Researcher: The target is a sporulation protein from Clostridia, possibly a single domain of it: MSVSERFMTAMELPGDLSCKAPIITITGPSQVQIENYKSILSYTSEKLIVVTCQGRVILQGKNLEIFHYTTWEMEIKGQILSVMLERV

The starting binder is an antibody Fv: VH: QVQLVQSGAEVKKPGSSVKVSCKASGGTFIVYSFSWVRQAPGQGLEYLGEVYQNSGYTNYNKKFKGRVTITADKSTSTAYMELSSLRSEDTAVYYCARNVLRYFEPASPMEYWGQGTMVTVSS VL: DVVMTQSPLSLPVTLGQPASISCRSSQSLLYNGGDSLLNWFQQRPGQSPRRLIYKASNRSSGVPDRFSGSGSGTDFTLKISRVEAEDVGVYYCMQDLHLPYTFGQGTKLEIK

Predicted structure:
């Protein structure tokens, strides 16, 4: 809980000192790459909420899957219907 | 509570193949992959590759030039590493390790490790 | 391949004294000028490796706070503020930015 609580608190603070802007690359209707993510808030086949230091990236679609990831980027495949940036 | 249990030790002849299994249990994760790492007797650690359980996406160390195949069976939460055309220098303990992604936390590389599987290649 | 070089390779330490292990990378481990993708592992005698540190300075869950990581780019350090008997083992750095991921040679820590 402590680690998750600190992480959520840092996510909510504007201008995090270690903050690197997310880089979002959308390739056609089927693929999204997110660089500089912090964590996942929610993940279903229809909706993925990714936490970044500047706010949330919200993907909506069908058959969404985190195809692979590293500690700094992830690749999502599926039918991408929308990508929304929700600032903190 | 999270366990990675690997198959038992193997003795193989040069030129043959070996397939090591790694069964995961416990824990709740959003996404995970299995990495394979080996350690020759008295030597350091060497990365072989990884597989993502759900998507089947793989990365391989090119040093093995297609001799290694890593797969996963998501219905059994089991990863497999097959090494072909075995040589005496492939004698090593083979470890699986799990990279995990949880809600509300950063991705966690090689957080959990199996007990290791000794593979001995001798004539 | 990225070469990871550790120093020293053998580290005898008096119980209760500090220890310091260096790791140097042949290529920068900075991603986009930010995080350095460098990990530290501990392997106690007869056991599997255990991750101590990720992203150069982040301590894994359950790792005592006497372990700390520092450094950036190509030069990294693992420090143990007060060595305890349970710290005996081999320590490895590993980079996970450039495929294939590569480990240092290991540093064997022993109690005098």
């Amino acid at each position: 809980m402590s680690v998750s609580e600190r992480f959520m608190t840092a996510m909510e603070l504007p201008g995090d000192l270690s903050c690197k802007a997310p880089i979002i690359t959308i390739t056609g209707p089927s693929q999204v790459q997110i660089e500089n993510y912090k964590s996942i808030l929610s993940y279903t086949s229809e909706k993925l909420i990714v936490v970044t230091c500047q706010g949330r990236v919200i993907l909506q679609g069908k058959n969404l899957e985190i195809f692979h990831y590293t500690t700094w980027e992830m690749e999502i495949k599926g039918q991408i219907l929308s990508v929304m940036l929700e600032r903190v | 509570q999270v366990q990675l249990v690997q198959s038992g030790a193997e003795v193989k002849k040069p030129g043959s193949s070996v397939k090591v299994s790694c069964k995961a249990s416990g824990g709740t994760f959003i996404v995970y992959s299995f990495s394979w790492v080996r350690q020759a007797p008295g030597q350091g650690l060497e990365y072989l590759g990884e597989v993502y359980q759900n998507s089947g996406y793989t990365n391989y160390n090119k040093k093995f030039k297609g001799r290694v195949t890593i797969t996963a069976d998501k219905s059994t939460s089991t990863a497999y590493m097959e090494l072909s055309s075995l040589r005496s220098e492939d004698t090593a303990v083979y470890y699986c390790a799990r990279n995990v992604l949880r809600y509300f936390e950063p991705a966690s590389p090689m957080e959990y490790w199996g007990q290791g599987t000794m593979v001995t290649v001798s004539s | 391949d990225v070469v990871m070089t550790q120093s020293p390779l053998s580290l005898p330490v008096t119980l209760g004294q500090p220890a310091s292990i260096s790791c140097r990378s042949s290529q920068s481990l900075l991603y986009n000028g930010g995080d350095s993708l460098l990990n530290w592992f501990q392997q106690r005698p007869g056991q599997s490796p255990r991750r101590l540190i990720y992203k150069a300075s982040n301590r894994s869950s359950g790792v005592p706070d006497r372990f700390s990581g520092s450094g950036s780019g190509t030069d990294f350090t693992l420090k143990i503020s007060r060595v305890e008997a349970e710290d005996v083992g081999v320590y490895y750095c590993m980079q996970d930015l450039h495929l294939p991921y590569t480990f240092g040679q290991g540093t064997k820590l022993e109690i005098k």

Where do they meet?

Modeller: Mostly along the target's strands and an adjoining loop. Numbering runs sequentially along each chain, and binder residues are marked heavy or light. Heavy I30, V31, L101, Y103 and F104 cover target I40 to Y43, I66 and Y69. Heavy Y52, S55 and Y57 lie along target F67 to Y69, while light Y31, L37 and L97 surround target W72. Every structure here is computed, and every gain, loss or tie is an estimate rather than a measurement.

Researcher: What comes of the first trial, heavy N54Y with heavy Y57L in CDR-H2?

Modeller: It ranks worse than the start. Heavy N54 only grazes target E65, but heavy Y57 rests against target F67 and H68. Losing that aromatic ring or adding bulk nearby could be responsible, though the variant has no reliable pose to show which.

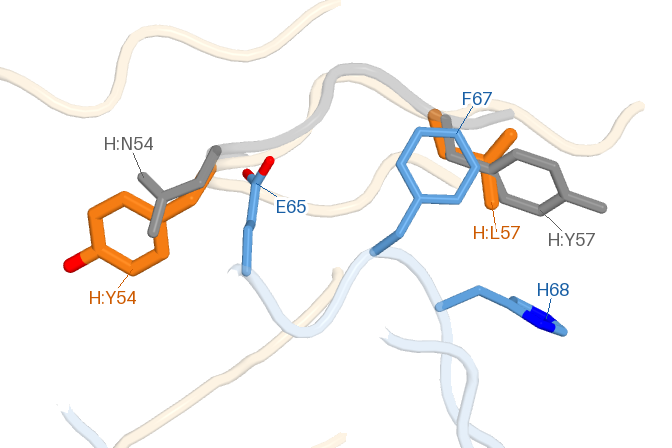
Heavy Y57L and N54Y beside target E65, F67 and H68, with old side chains gray, new ones orange and target residues blue. The close-ups each come from a single predicted structure, whose polar contacts are dashed; some don't hold up in repeat predictions, and the text doesn't count them.

Researcher: And heavy L101N, Y103F and E105D in CDR-H3?

Modeller: Predicted binding is far weaker. Originally, heavy L101 lies against target I40 and Y69, heavy Y103 spans target I40 to Y43 and hydrogen-bonds to the latter's backbone, and heavy E105 hardly reaches the target. The new contacts are uncertain. Making the leucine polar and removing the tyrosine hydroxyl are both plausible costs.

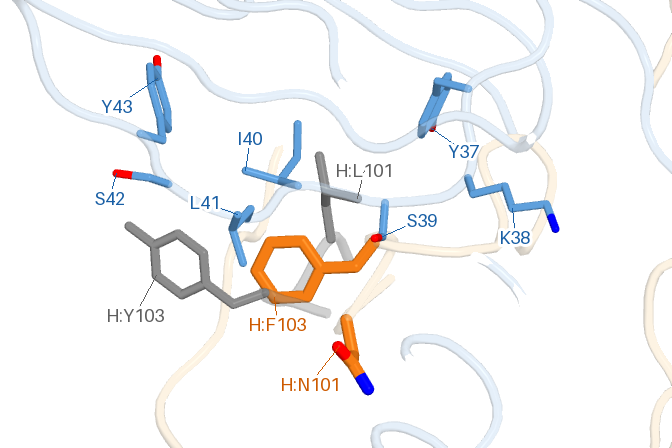
Heavy Y103F and L101N, laid onto the earlier design's pose, near target I40 to Y43.

Researcher: What about heavy V31W alone, in CDR-H1?

Modeller: The calculation strongly disfavors it. The valine sits among target Y43, I66 and Y69, with a backbone hydrogen bond to the last. The variant cannot be placed confidently, but tryptophan is probably too large for that space.

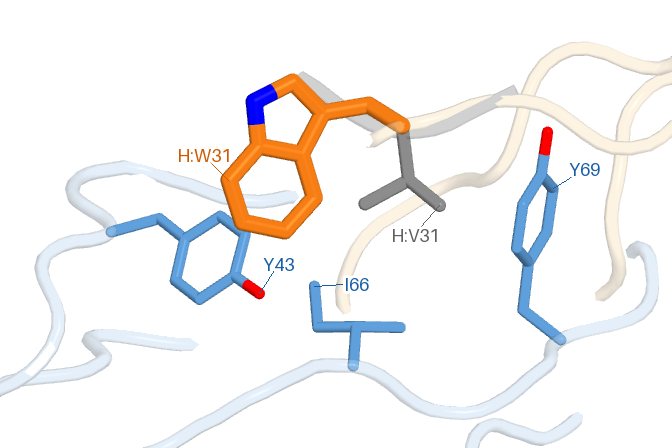
Heavy V31W, laid onto the earlier design's pose, with target Y43, I66 and Y69.

Researcher: How does heavy S55H fare with light N32V?

Modeller: It ranks far worse. Heavy S55 hydrogen-bonds to target E65 and the backbone of target F67, whereas light N32, in CDR-L1, only skims the surface. A ring may not fit where the small serine does, but without a dependable pose or separate trials, that remains a guess.

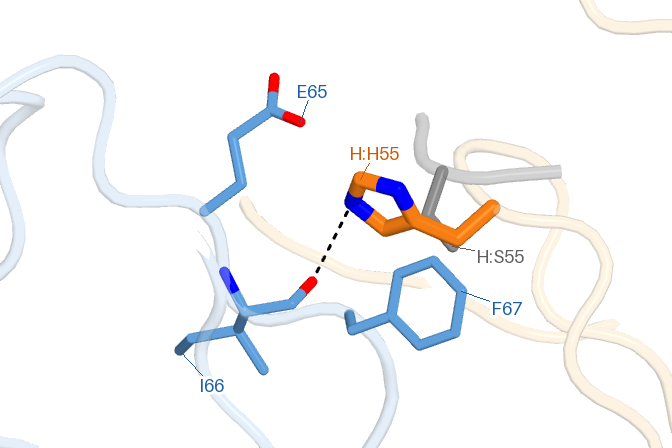
Heavy S55H beside target E65, I66 and F67.

Researcher: Suppose the replacements are heavy F34D, heavy A107P and light N32D?

Modeller: Together they are predicted to be very damaging. Of the original residues, only heavy A107 makes a firm contact, with target Y69. Proline might distort CDR-H3 there, although no trustworthy pose emerges.

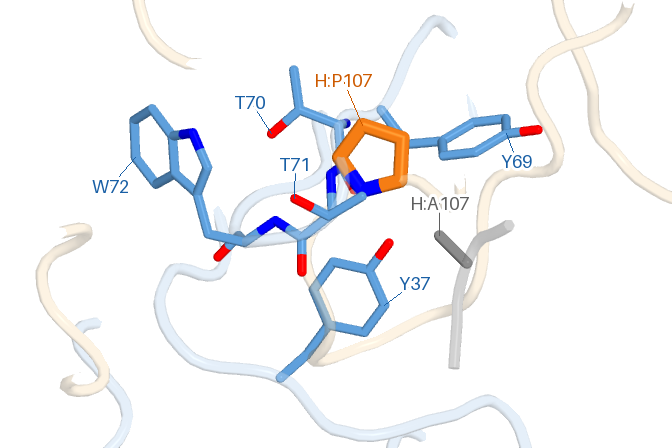
Heavy A107P, laid onto the earlier design's pose, near target Y69 to W72.

Researcher: And heavy F34D by itself?

Modeller: That ranks better and becomes the best design so far. Neither side chain at this CDR-H1 position steadily touches the target, and light K55 loses its contacts with target T71, so the contacts don't explain the gain. It does suggest that the previous loss involves the other replacements.

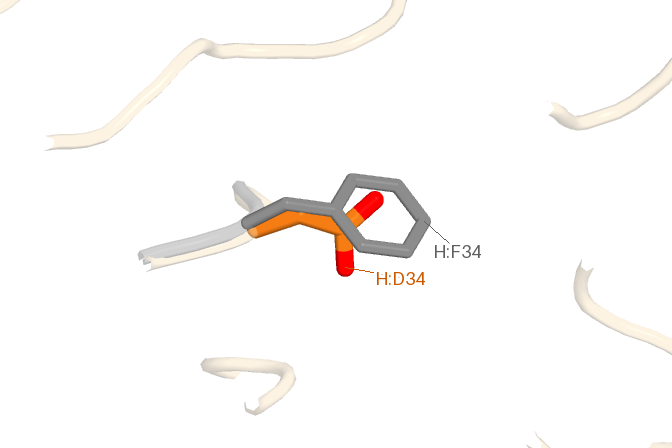
Heavy F34D, with no target residue close enough to draw.

Researcher: Building on that, what do heavy F104N and light Y31H do?

Modeller: The modelled interaction gets stronger, and both are kept. Heavy N104 gives up packing against target L41 but retains the backbone-to-backbone hydrogen bond with target I40, which needs no aromatic ring. Light H31 still meets target W72 and adds a hydrogen bond to target N36. Light N32 also bonds to target E35, and light K55 regains target T71. This trial cannot divide the credit.

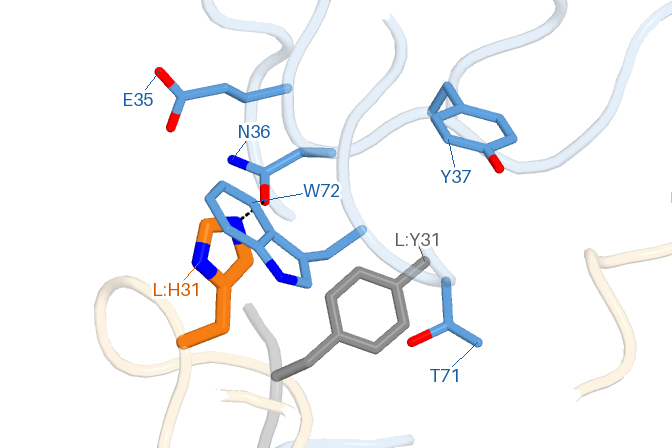
Light Y31H with target E35, N36 and W72.

Researcher: What happens with heavy N54S?

Modeller: It is predicted to be tolerated, with no real change, and is not kept. In the best design so far, heavy N54 hydrogen-bonds to target E65, and serine does likewise, so either small polar residue seems adequate. The bond from light N32 to target E35 disappears.

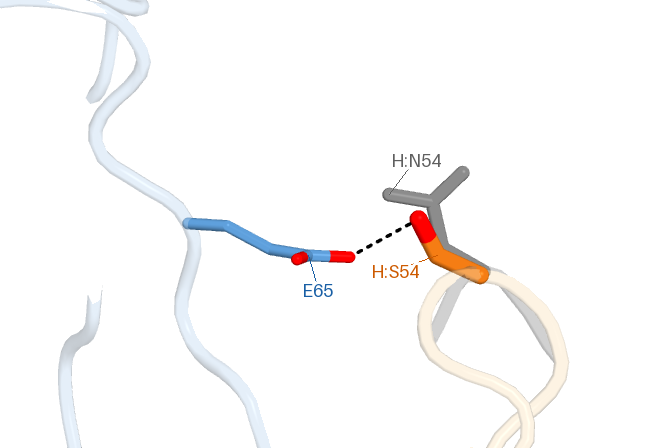
Heavy N54S beside target E65.

Researcher: And light G33E, in CDR-L1?

Modeller: It ranks about the same, so glycine stays. Glycine brushes target K20, and glutamate brushes target S18 and K20, with no steady salt bridge despite its charge. Light N32 again loses its bond to target E35.

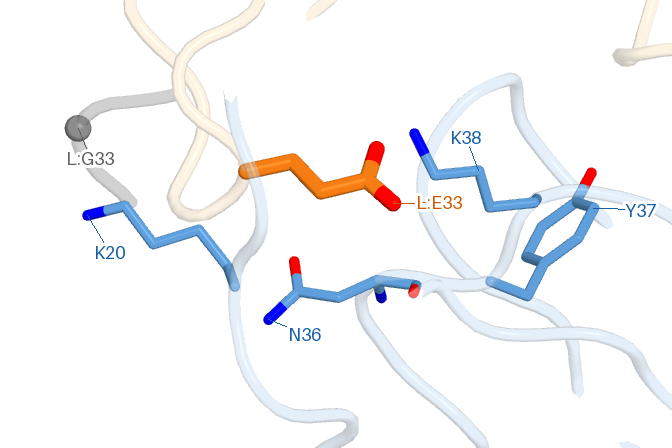
Light G33E, with the old binder laid onto the new pose, near target K20, N36 and K38.

Researcher: How about heavy I30V, light H31Y and light Y101F?

Modeller: Predicted binding is weaker. The shorter heavy V30 scarcely reaches target I40 and Y43, where isoleucine fits snugly. Light Y31 keeps target W72 but bonds to target E35 instead of N36, and light F101, in CDR-L3, loses a faint contact with target T70. Hydrogen bonds from heavy V31 and light N32 also go, leaving several possible causes.

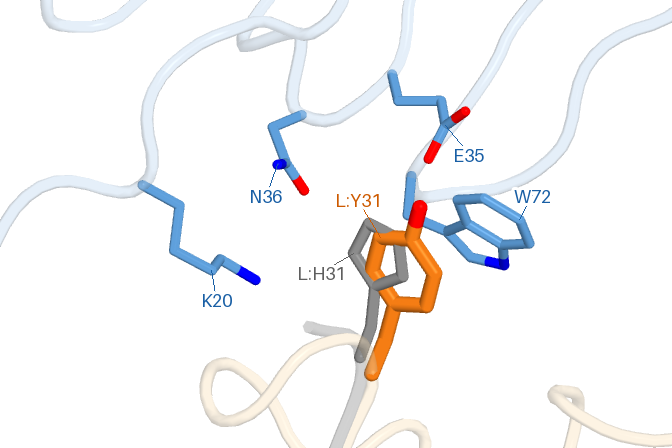
Light H31Y with target K20, E35, N36 and W72.

Researcher: What does heavy Y57N do?

Modeller: It is disfavored. Tyrosine lies against both target F67 and H68, while asparagine holds only F67. It bonds to that residue's backbone, but heavy S55 stops doing so. Even a new bond from heavy Y52 to target H68 apparently cannot make up for the ring's broad contact.

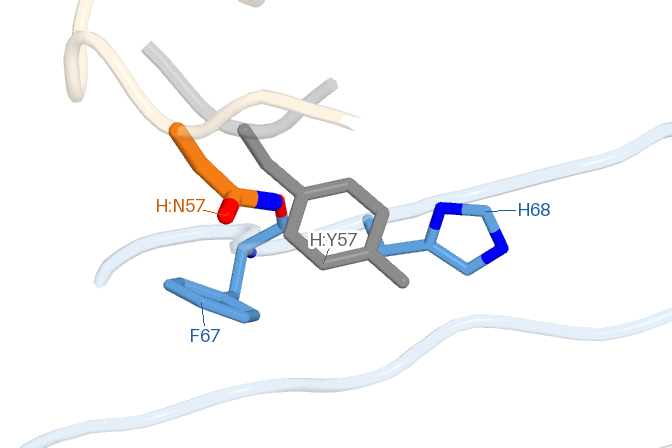
Heavy Y57N beside target F67 and H68.

Researcher: And heavy Y52N, Y57H and Y103W together?

Modeller: The modelled interaction gets weaker. Heavy N52 largely loses the tyrosine's hold on target H68 and Y69, though heavy H57 preserves contact with target F67 and H68. Heavy W103 covers the same strand as before, without the hydrogen bond to the backbone of target Y43. Heavy L101 and light N32 lose bonds too, so no single replacement can be blamed.

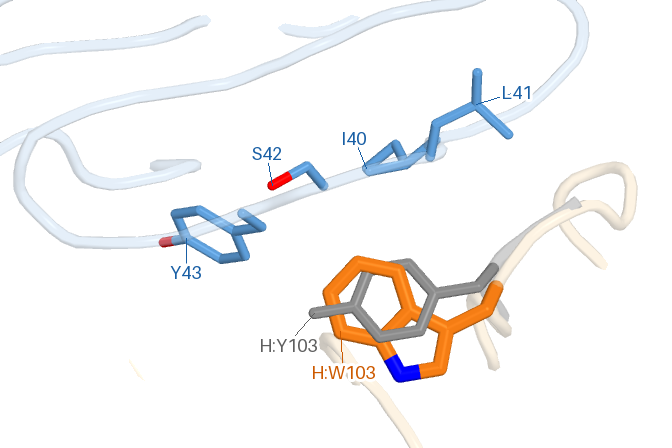
Heavy Y103W along target I40, L41, S42 and Y43.

Researcher: What about heavy Y32T, Y52F and N54S?

Modeller: The set is predicted to be advantageous and gives the best design so far. Heavy T32 drops a marginal contact with target Y69. Heavy F52 stays against target H68 and Y69 without the tyrosine's hydrogen bond, and heavy S54 keeps the bond to target E65. Heavy V31 loses its packing with target Y43 and bond to target Y69, and light N32 its bond to target E35. These losses don't explain a gain. Since heavy N54S is neutral alone, the other replacements or the combination probably matter.

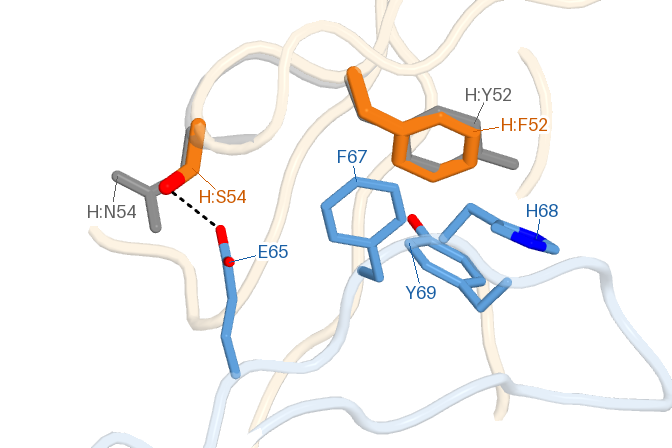
Heavy Y52F and N54S with target E65, F67, H68 and Y69.

Researcher: From there, how do heavy F52I, light N32D and light L37P fare?

Modeller: Predicted binding is essentially unchanged, and they are not carried forward. Heavy I52 still meets target H68 and Y69, suggesting that nonpolar bulk can serve without a ring. Light D32 remains peripheral, light P37 loses the leucine's contact with target W72, and heavy S54 and L101 each lose a hydrogen bond. Gains and losses may be cancelling.

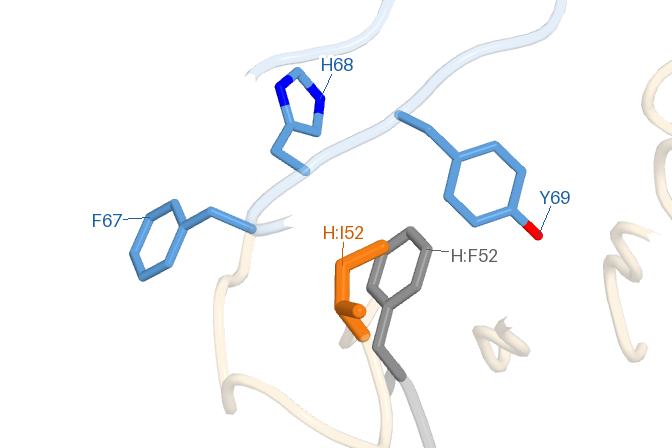
Heavy F52I beside target F67, H68 and Y69.

Researcher: And light H31Y alone?

Modeller: It ranks worse, so histidine stays. Both rings rest against target W72, but tyrosine lacks the hydrogen bond to target N36. The smaller histidine seems better shaped to make both contacts at once.

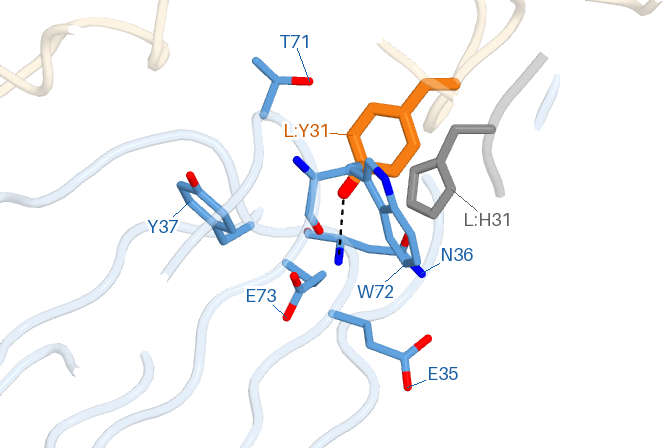
Light H31Y near target E35, N36, T71 and W72.

Researcher: Which design is best overall?

Modeller: The one carrying heavy Y32T, F34D, Y52F, N54S and F104N with light Y31H. It ranks far better than the start, and its predicted interface is confident. Its sequence is: VH: QVQLVQSGAEVKKPGSSVKVSCKASGGTFIVTSDSWVRQAPGQGLEYLGEVFQSSGYTNYNKKFKGRVTITADKSTSTAYMELSSLRSEDTAVYYCARNVLRYNEPASPMEYWGQGTMVTVSS VL: DVVMTQSPLSLPVTLGQPASISCRSSQSLLHNGGDSLLNWFQQRPGQSPRRLIYKASNRSSGVPDRFSGSGSGTDFTLKISRVEAEDVGVYYCMQDLHLPYTFGQGTKLEIK

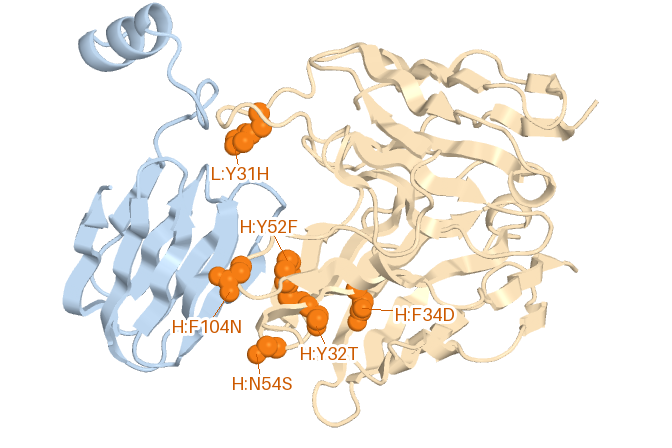
The final complex, with the target pale blue, the binder pale orange and side chains that differ from the start as orange spheres.

Researcher: What does this target want from a binder?

Modeller: The predictions favor nonpolar cover for its exposed rings, edged with hydrogen bonds. Aliphatic heavy I30, V31 and L101 cover target I40, Y43, I66 and Y69, with compact heavy A107 and P109 at target T71. Heavy Y103 supplies both a ring and a hydrogen bond along target I40 to Y43, while heavy N104 contributes its backbone. Target F67 to Y69 appears to suit nonpolar bulk at heavy 52 and an aromatic ring at heavy 57, with small polar residues at heavy 54 and 55 bonding to target E65 and F67. Light H31 links target N36 and W72, with light L37 and L97 also against that tryptophan. Aspartate is favored at heavy 34, for reasons the contacts leave open.

The clearest things to avoid are tryptophan at heavy 31, asparagine at heavy 57 and tyrosine at light 31. Bulky residues at heavy 54 or 55, a polar heavy 101, loss of tyrosine at heavy 103 and proline at heavy 107 are also suspect, though the predictions against them come only from combined replacements.